# A minibinder against enterobactin synthase component D

Our target was enterobactin synthase component D, an enzyme that helps Enterobacteriaceae make the iron scavenger enterobactin. The site was a largely hydrophobic stretch of beta strands and their adjoining loops.

The target sequence: MPAIGELRQPVWPAEVYGSISHCGTTALAVVSRQPIGIDIEEIFSVQTARELTDNIITPAEHERLADCGLAFSLALTLAFSAKESAFKASEIQTDAGFLDYQIISWNKQQVIIHRENEMFAVHWQIKEKIVITLCQHD

The 91-residue starting binder: MKLVKRLERGDYIVNIYQDGDDIAIAARRKGEKRLVPIVLSNEGSAEENPDIVEEFVEFAIKELRKKESREPSYEDEEPALELVLELLRRQ

Backbone model:
């Protein structure tokens, strides 16, 4: 059962923020002077999506994602990945879970996530069977 | 993105690219398909910032020394780097 923010991060050089994510043998890293998060995921199987739904999204989010025009496994993978990227970009990294990060809107280029007093614009792409998300927090 | 420098370090090949103010680094071991791509967001010119470029060249080589149990998913570094760079351009 994956939890938000469980991937280990290397110790980054001084005065930069970094984020690394991997899927299979592919690793992607991004480094910035501003807080930044990146995440790469294989699209969930239908069975995995069913098993993880309630751990990743609320019923309200489920309804919003059902209207997005994406197959549900893809939509849930996007939700998972977007919340990972937002967490990695957050300057407030307490013991927050996936459900503390709420998707409030989405379009073809980005997902907007709200947590407490923070708002995140998470940009996303799909390539083959992989979802990639990137969040740079202002 | 434009290739601006190619380095050979023992068994490793490292390509350095410029894309506007972003620097992209792709490393692989000679003869192998496994790739480590890294994007340095908004660092300006690679030529003018050699210390941070060198630091992340060394980081990429260190990542390649780690054992992997699966075949690489990319045969070409440009698709992986462009995916990150495209997301950064949308910021």
């Amino acid at each position: 059962m994956p939890a938000i923010g469980e991937l280990r991060q290397p110790v980054w050089p001084a005065e930069v923020y970094g984020s690394i994510s991997h899927c299979g043998t592919t690793a992607l890293a991004v480094v910035s002077r501003q807080p930044i998060g990146i995440d790469i995921e294989e699209i969930f199987s239908v069975q995995t999506a069913r098993e993880l739904t309630d751990n990743i999204i609320t019923p309200a989010e489920h309804e919003r994602l059902a209207d997005c025009g994406l197959a549900f496994s893809l939509a849930l993978t996007l939700a998972f990945s977007a919340k990972e990227s937002a967490f990695k970009a957050s300057e407030i990294q307490t013991d927050a879970g996936f459900l503390d990060y709420q998707i409030i809107s989405w379009n073809k280029q980005q997902v907007i996530i709200h947590r407490e007093n923070e708002m995140f614009a998470v940009h996303w792409q799909i390539k083959e069977k992989i979802v990639i998300t990137l969040c740079q927090h202002d | 993105m434009k290739l601006v420098k190619r380095l050979e370090r023992g068994d490793y090949i490292v390509n350095i690219y410029q894309d506007g103010d972003d620097i992209a680094i792709a490393a692989r071991r000679k003869g192998e398909k496994r790739l480590v791509p890294i994007v340095l967001s908004n660092e300006g010119s690679a030529e003018e910032n050699p210390d941070i470029v060198e630091e992340f060249v060394e980081f990429a080589i260190k990542e390649l020394r780690k054992k992997e149990s699966r075949e690489p998913s990319y045969e070409d570094e440009e698709p992986a780097l462009e995916l990150v760079l495209e997301l950064l351009r949308r910021q």

Every structure and every effect on binding was computed by a prediction model, and none was measured.

At the start, the binder's fourth strand paired with target Ala29 and Val31. Its first helix lay against target Pro10, Trp12 and Pro13, and its second covered the strands around target Leu28 and Leu134. Each mutant was built on the best design so far, and only improvements were carried forward.

## The loops and the second helix

We begin with glutamate 43 to glutamine plus tyrosine 74 to tryptophan. Their predicted effect on binding, judged against the start, was a reduction. A salt bridge to target Arg33 became a hydrogen bond, and the larger ring only grazed target Thr26, where tyrosine had rested. Either loss could have been responsible.

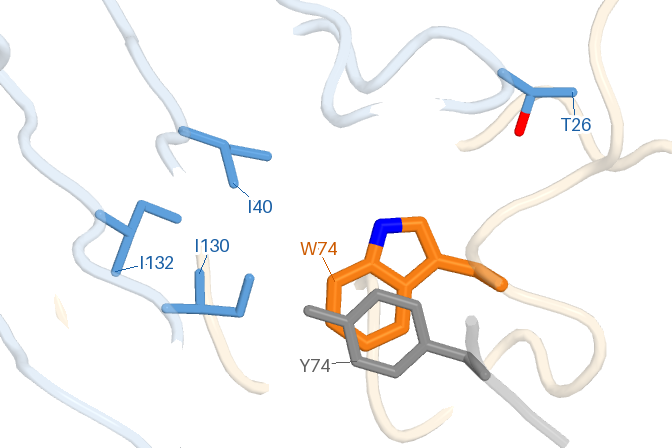
Tyrosine 74 to tryptophan, with the old side chain gray, the new one orange, and target Thr26, Ile40, Ile130 and Ile132 blue. Each close-up shows one of several predicted models, with close polar atoms joined by dashes; the text goes by what most predictions agree on, which may be fewer bonds.

For leucine 83 to lysine, the computed binding outlook was strongly negative. Leucine had only brushed target Gln125 and Ile132, yet with lysine the binder could not be placed reliably. Perhaps a positive charge was unwelcome near target Lys127.

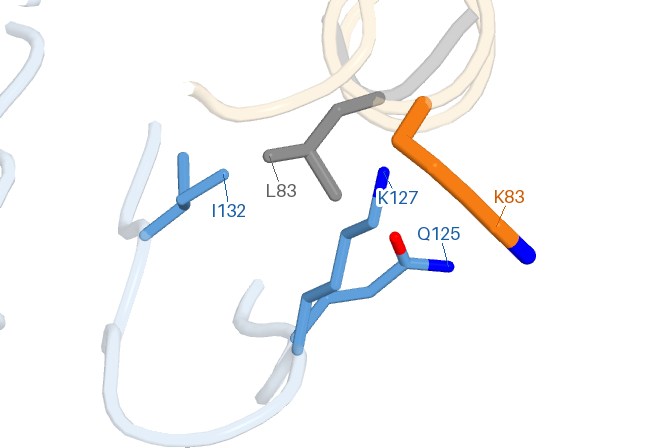
Leucine 83 to lysine, with target Gln125, Lys127 and Ile132.

Next came glutamate 43 to phenylalanine with lysine 67 to isoleucine, and predicted binding was stronger than at the start. The ring traded the salt bridge for packing against target Val16, Val31, Ser32 and Arg33, while isoleucine just reached target Ala27. Covering the valines plausibly helped, although neither change was tested alone. Both were kept.

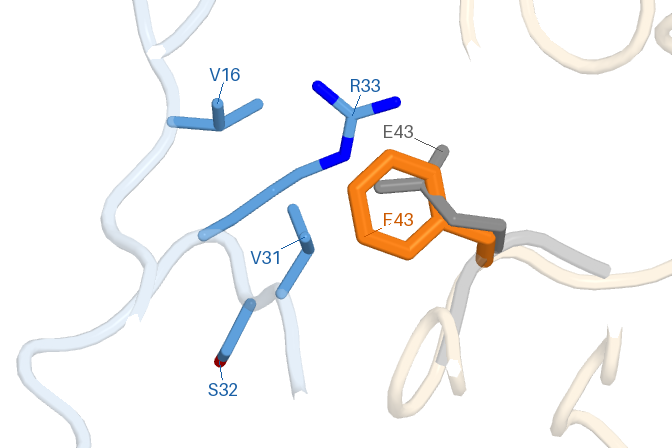
Glutamate 43 to phenylalanine, with target Val16, Val31, Ser32 and Arg33.

Our model estimated that serine 73 to glutamine left binding about the same. A faint contact with target Thr25 gave way to a hydrogen bond with Thr26, and binder Glu86 gained a salt bridge to target Lys127. The extra polar contacts brought no evident benefit.

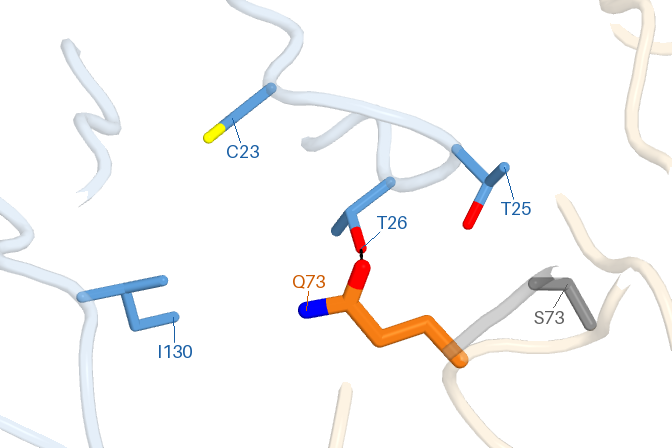
Serine 73 to glutamine, with target Cys23, Thr25, Thr26 and Ile130.

Asparagine 42 to aspartate with serine 69 to glycine was predicted to leave the binder holding about as tightly. Neither original residue had a lasting contact, and the aspartate only skimmed target Arg33.

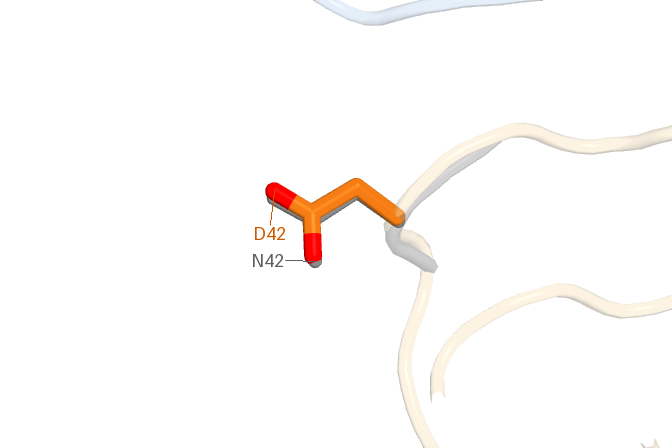
Asparagine 42 to aspartate, with no target residue close enough to draw.

## The two helices

The modelled effect of glutamate 63 to glutamine, against the best design so far, was a reduction in binding. Glutamate had leaned on target Pro10, whereas glutamine found no stable partner. Farther away, binder Arg90 lost its hydrogen bond to the backbone of target Trp124. Since glutamate and glutamine are similar in size, charge may have mattered.

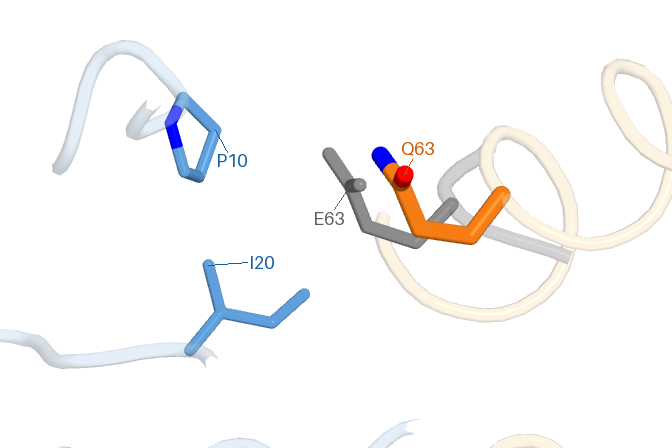
Glutamate 63 to glutamine, with target Pro10 and Ile20.

For serine 69 to asparagine with arginine 90 to asparagine, the predicted outlook was neutral. Binder position 69 stayed unengaged. Arginine had lain against target His123 and bonded to the Trp124 backbone; its replacement made a backbone hydrogen bond to His123, which perhaps compensated.

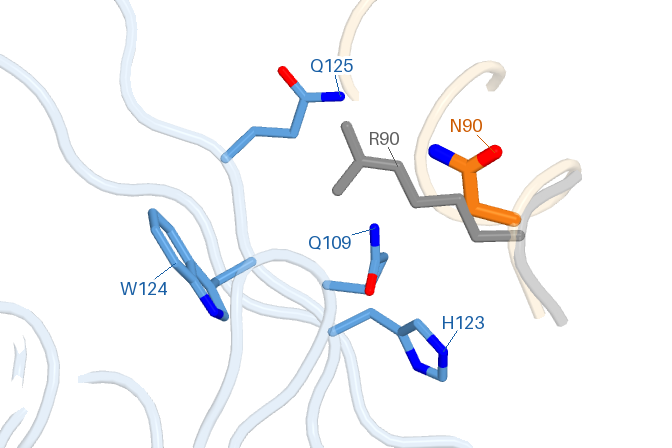
Arginine 90 to asparagine, with target Gln109, His123, Trp124 and Gln125.

Then came phenylalanine 56 to tryptophan with proline 72 to alanine, a mutant whose computed binding was weaker. Tryptophan kept target Val31 and reached Trp12 and Val16, but let go of Pro13. Binder Phe43 also lost target Val16, and binder Glu55 lost target Pro13, suggesting that the bigger ring crowded its neighbours. Alanine, like proline, hardly met target Thr25.

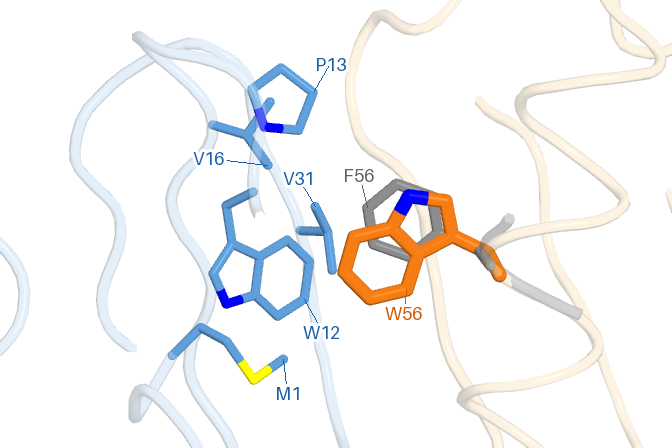
Phenylalanine 56 to tryptophan, with target Trp12, Pro13, Val16 and Val31.

## The paired strand and its surroundings

Our model estimated that arginine 34 to leucine boosted binding. Arginine had rested on target Thr25 and bonded to its backbone, while leucine made no persistent contact, so the local contacts did not explain the gain. Elsewhere, binder Leu83 gained contacts with target Leu28, Gln125 and Ile132, possibly reflecting a better-seated helix. This change was kept.

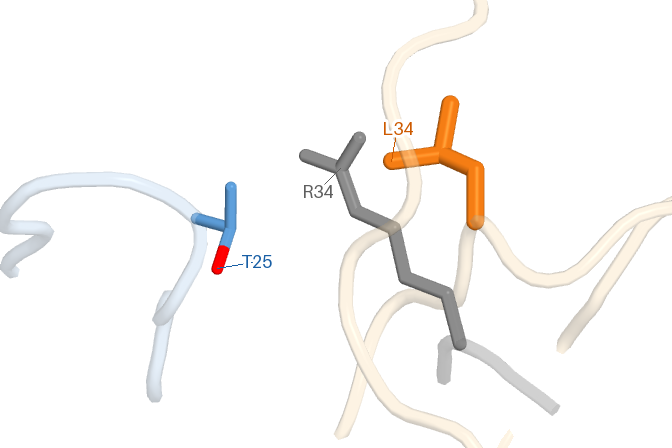
Arginine 34 to leucine, with target Thr25.

For proline 72 to methionine with leucine 83 to aspartate, the modelled outlook was strongly negative. Methionine lost proline's light touch on target Thr25. Aspartate formed a salt bridge with target Lys127, but gave up leucine's packing on Leu28 and backbone hydrogen bond to Gln125. The losses may have outweighed the new bridge here, though the two changes could not be separated.

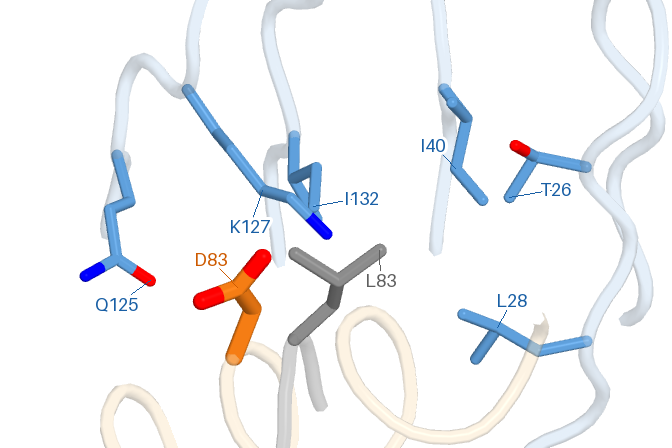
Leucine 83 to aspartate, with target Leu28, Gln125, Lys127 and Ile132.

The next mutant combined proline 37 to alanine with serine 41 to proline, and its predicted binding was far weaker. Alanine added a backbone bond to target Ala27 but lost proline's packing on Ala27 and Leu28. At binder position 41, the backbone bond to target Val31 vanished, as one might expect when proline removes the amide hydrogen. Binder Leu40 lost that valine too, so this end of the pairing may have frayed.

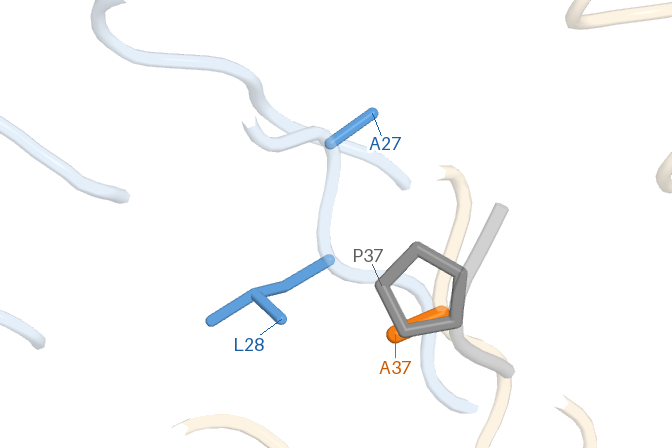
Proline 37 to alanine, with target Ala27 and Leu28.

Serine 73 to glutamine, now in a binder carrying Leu34, was again expected to leave binding about as tight. A hydrogen bond to the target backbone moved from Thr25 to Ala27, and glutamine lay against Thr25, apparently an even trade.

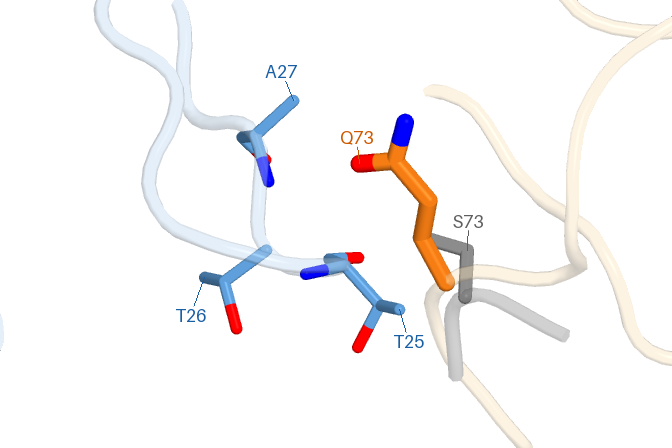
Serine 73 to glutamine, with target Thr25, Thr26 and Ala27.

## The helix faces and their edges

The computed effect of alanine 60 to leucine with glutamate 82 to aspartate was neutral. Binder position 60 had no regular partner before or after, and either acid at 82 merely grazed target Gln125.

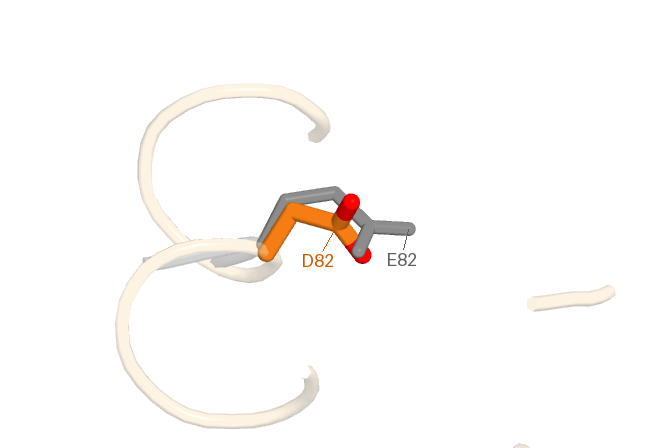
Glutamate 82 to aspartate, with no target residue close enough to draw.

For leucine 40 to isoleucine with leucine 87 to asparagine, the predicted outlook was strongly negative, and no dependable bound arrangement emerged. Binder Leu40 had covered target Val31, while binder Leu87 had nestled among target His123, Trp124, Gln125, Ile132, Thr133 and Leu134. A polar amide probably suited that patch poorly, although the isoleucine may have contributed.

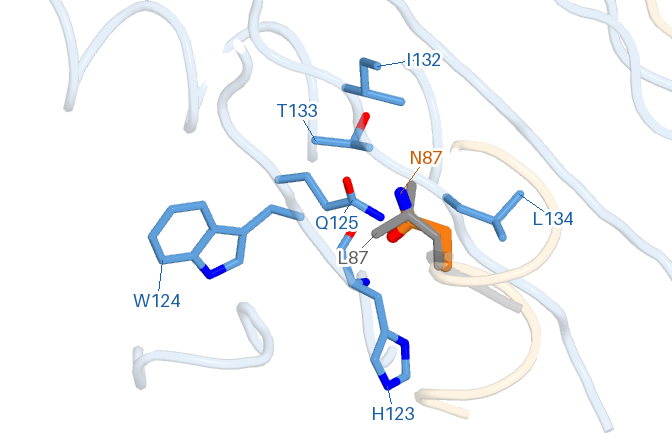
Leucine 87 to asparagine, with target His123 to Gln125 and Ile132 to Leu134.

Now consider proline 79 to glutamate with leucine 83 to aspartate, whose modelled binding was stronger than that of the best design so far. Proline had made no steady contact, and leucine's packing on target Leu28 and Ile132 was lost, but both acids formed salt bridges with target Lys127. Binder residues 33 to 35 also engaged target Thr25. The same aspartate had fared badly alongside binder Met72, so its value seemed to depend on its company. Both changes were kept.

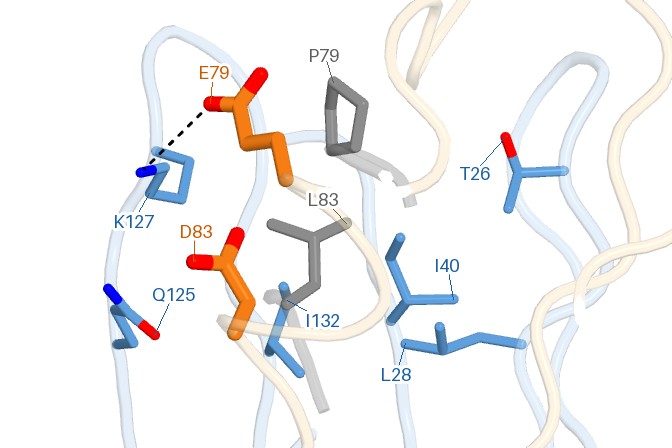
Leucine 83 to aspartate and proline 79 to glutamate, with target Leu28, Gln125, Lys127 and Ile132.

Our model estimated that aspartate 83 to serine with arginine 90 to threonine greatly diminished binding. Serine offered hydrogen bonds to target Gln125 and Lys127 in place of packing and a salt bridge. Threonine held on to target His123 but lost the bond to Trp124. Since asparagine had been tolerated at binder position 90, the missing acid was a plausible, unproven cause.

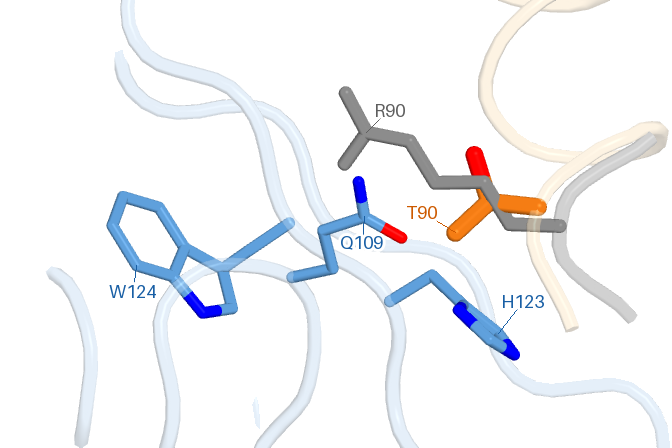
Arginine 90 to threonine, with target Gln109, His123 and Trp124.

Glutamate 63 to leucine with isoleucine 67 to methionine was predicted to leave the binder holding far less tightly. Leucine still met target Ile20, and methionine added target Thr26 to Thr25 and Ala27, so these contacts explained little. However, binder Ser69, Ser73 and Tyr74 lost contacts with target Gly24, Thr26 and Ile40 respectively, hinting at a displaced loop.

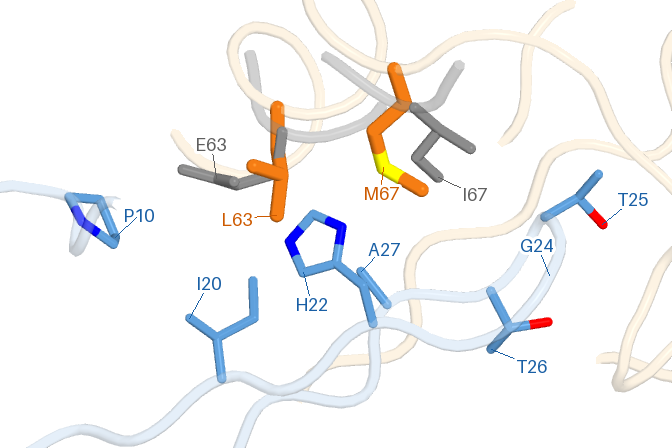
Isoleucine 67 to methionine and glutamate 63 to leucine, with target Ile20, Thr25, Thr26 and Ala27.

## What the target wanted

The best design overall combined glutamate 43 to phenylalanine, lysine 67 to isoleucine, arginine 34 to leucine, proline 79 to glutamate and leucine 83 to aspartate. It was predicted to bind far better than the start, with a confidently modelled interface.

Its sequence: MKLVKRLERGDYIVNIYQDGDDIAIAARRKGEKLLVPIVLSNFGSAEENPDIVEEFVEFAIKELRKIESREPSYEDEEEALEDVLELLRRQ

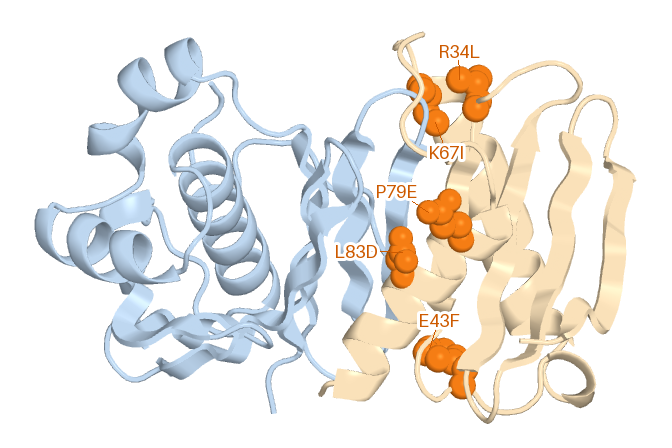
The final complex, with the target pale blue, the binder pale orange, and side chains that differ from the start as orange spheres.

The predictions favored a binder whose backbone, at positions 35, 37, 39 and 41, paired with the target from Thr25 to Val31. Around that pairing they favored hydrophobic side chains: binder Phe43 over target Val16 and Val31, binder Phe56 and Phe59 against target Trp12, binder Ile67 by target Ala27, and binder Leu87 on target Ile132 and Leu134. They also preferred leucine to arginine at binder position 34, glutamate at 63, and acids together at 79 and 83, facing target Lys127.

They disfavored lysine at binder position 83 and glutamine at 63. Less certainly, because these came in pairs, they argued against proline at 41, asparagine at 87, serine at 83 and tryptophan at 56 or 74.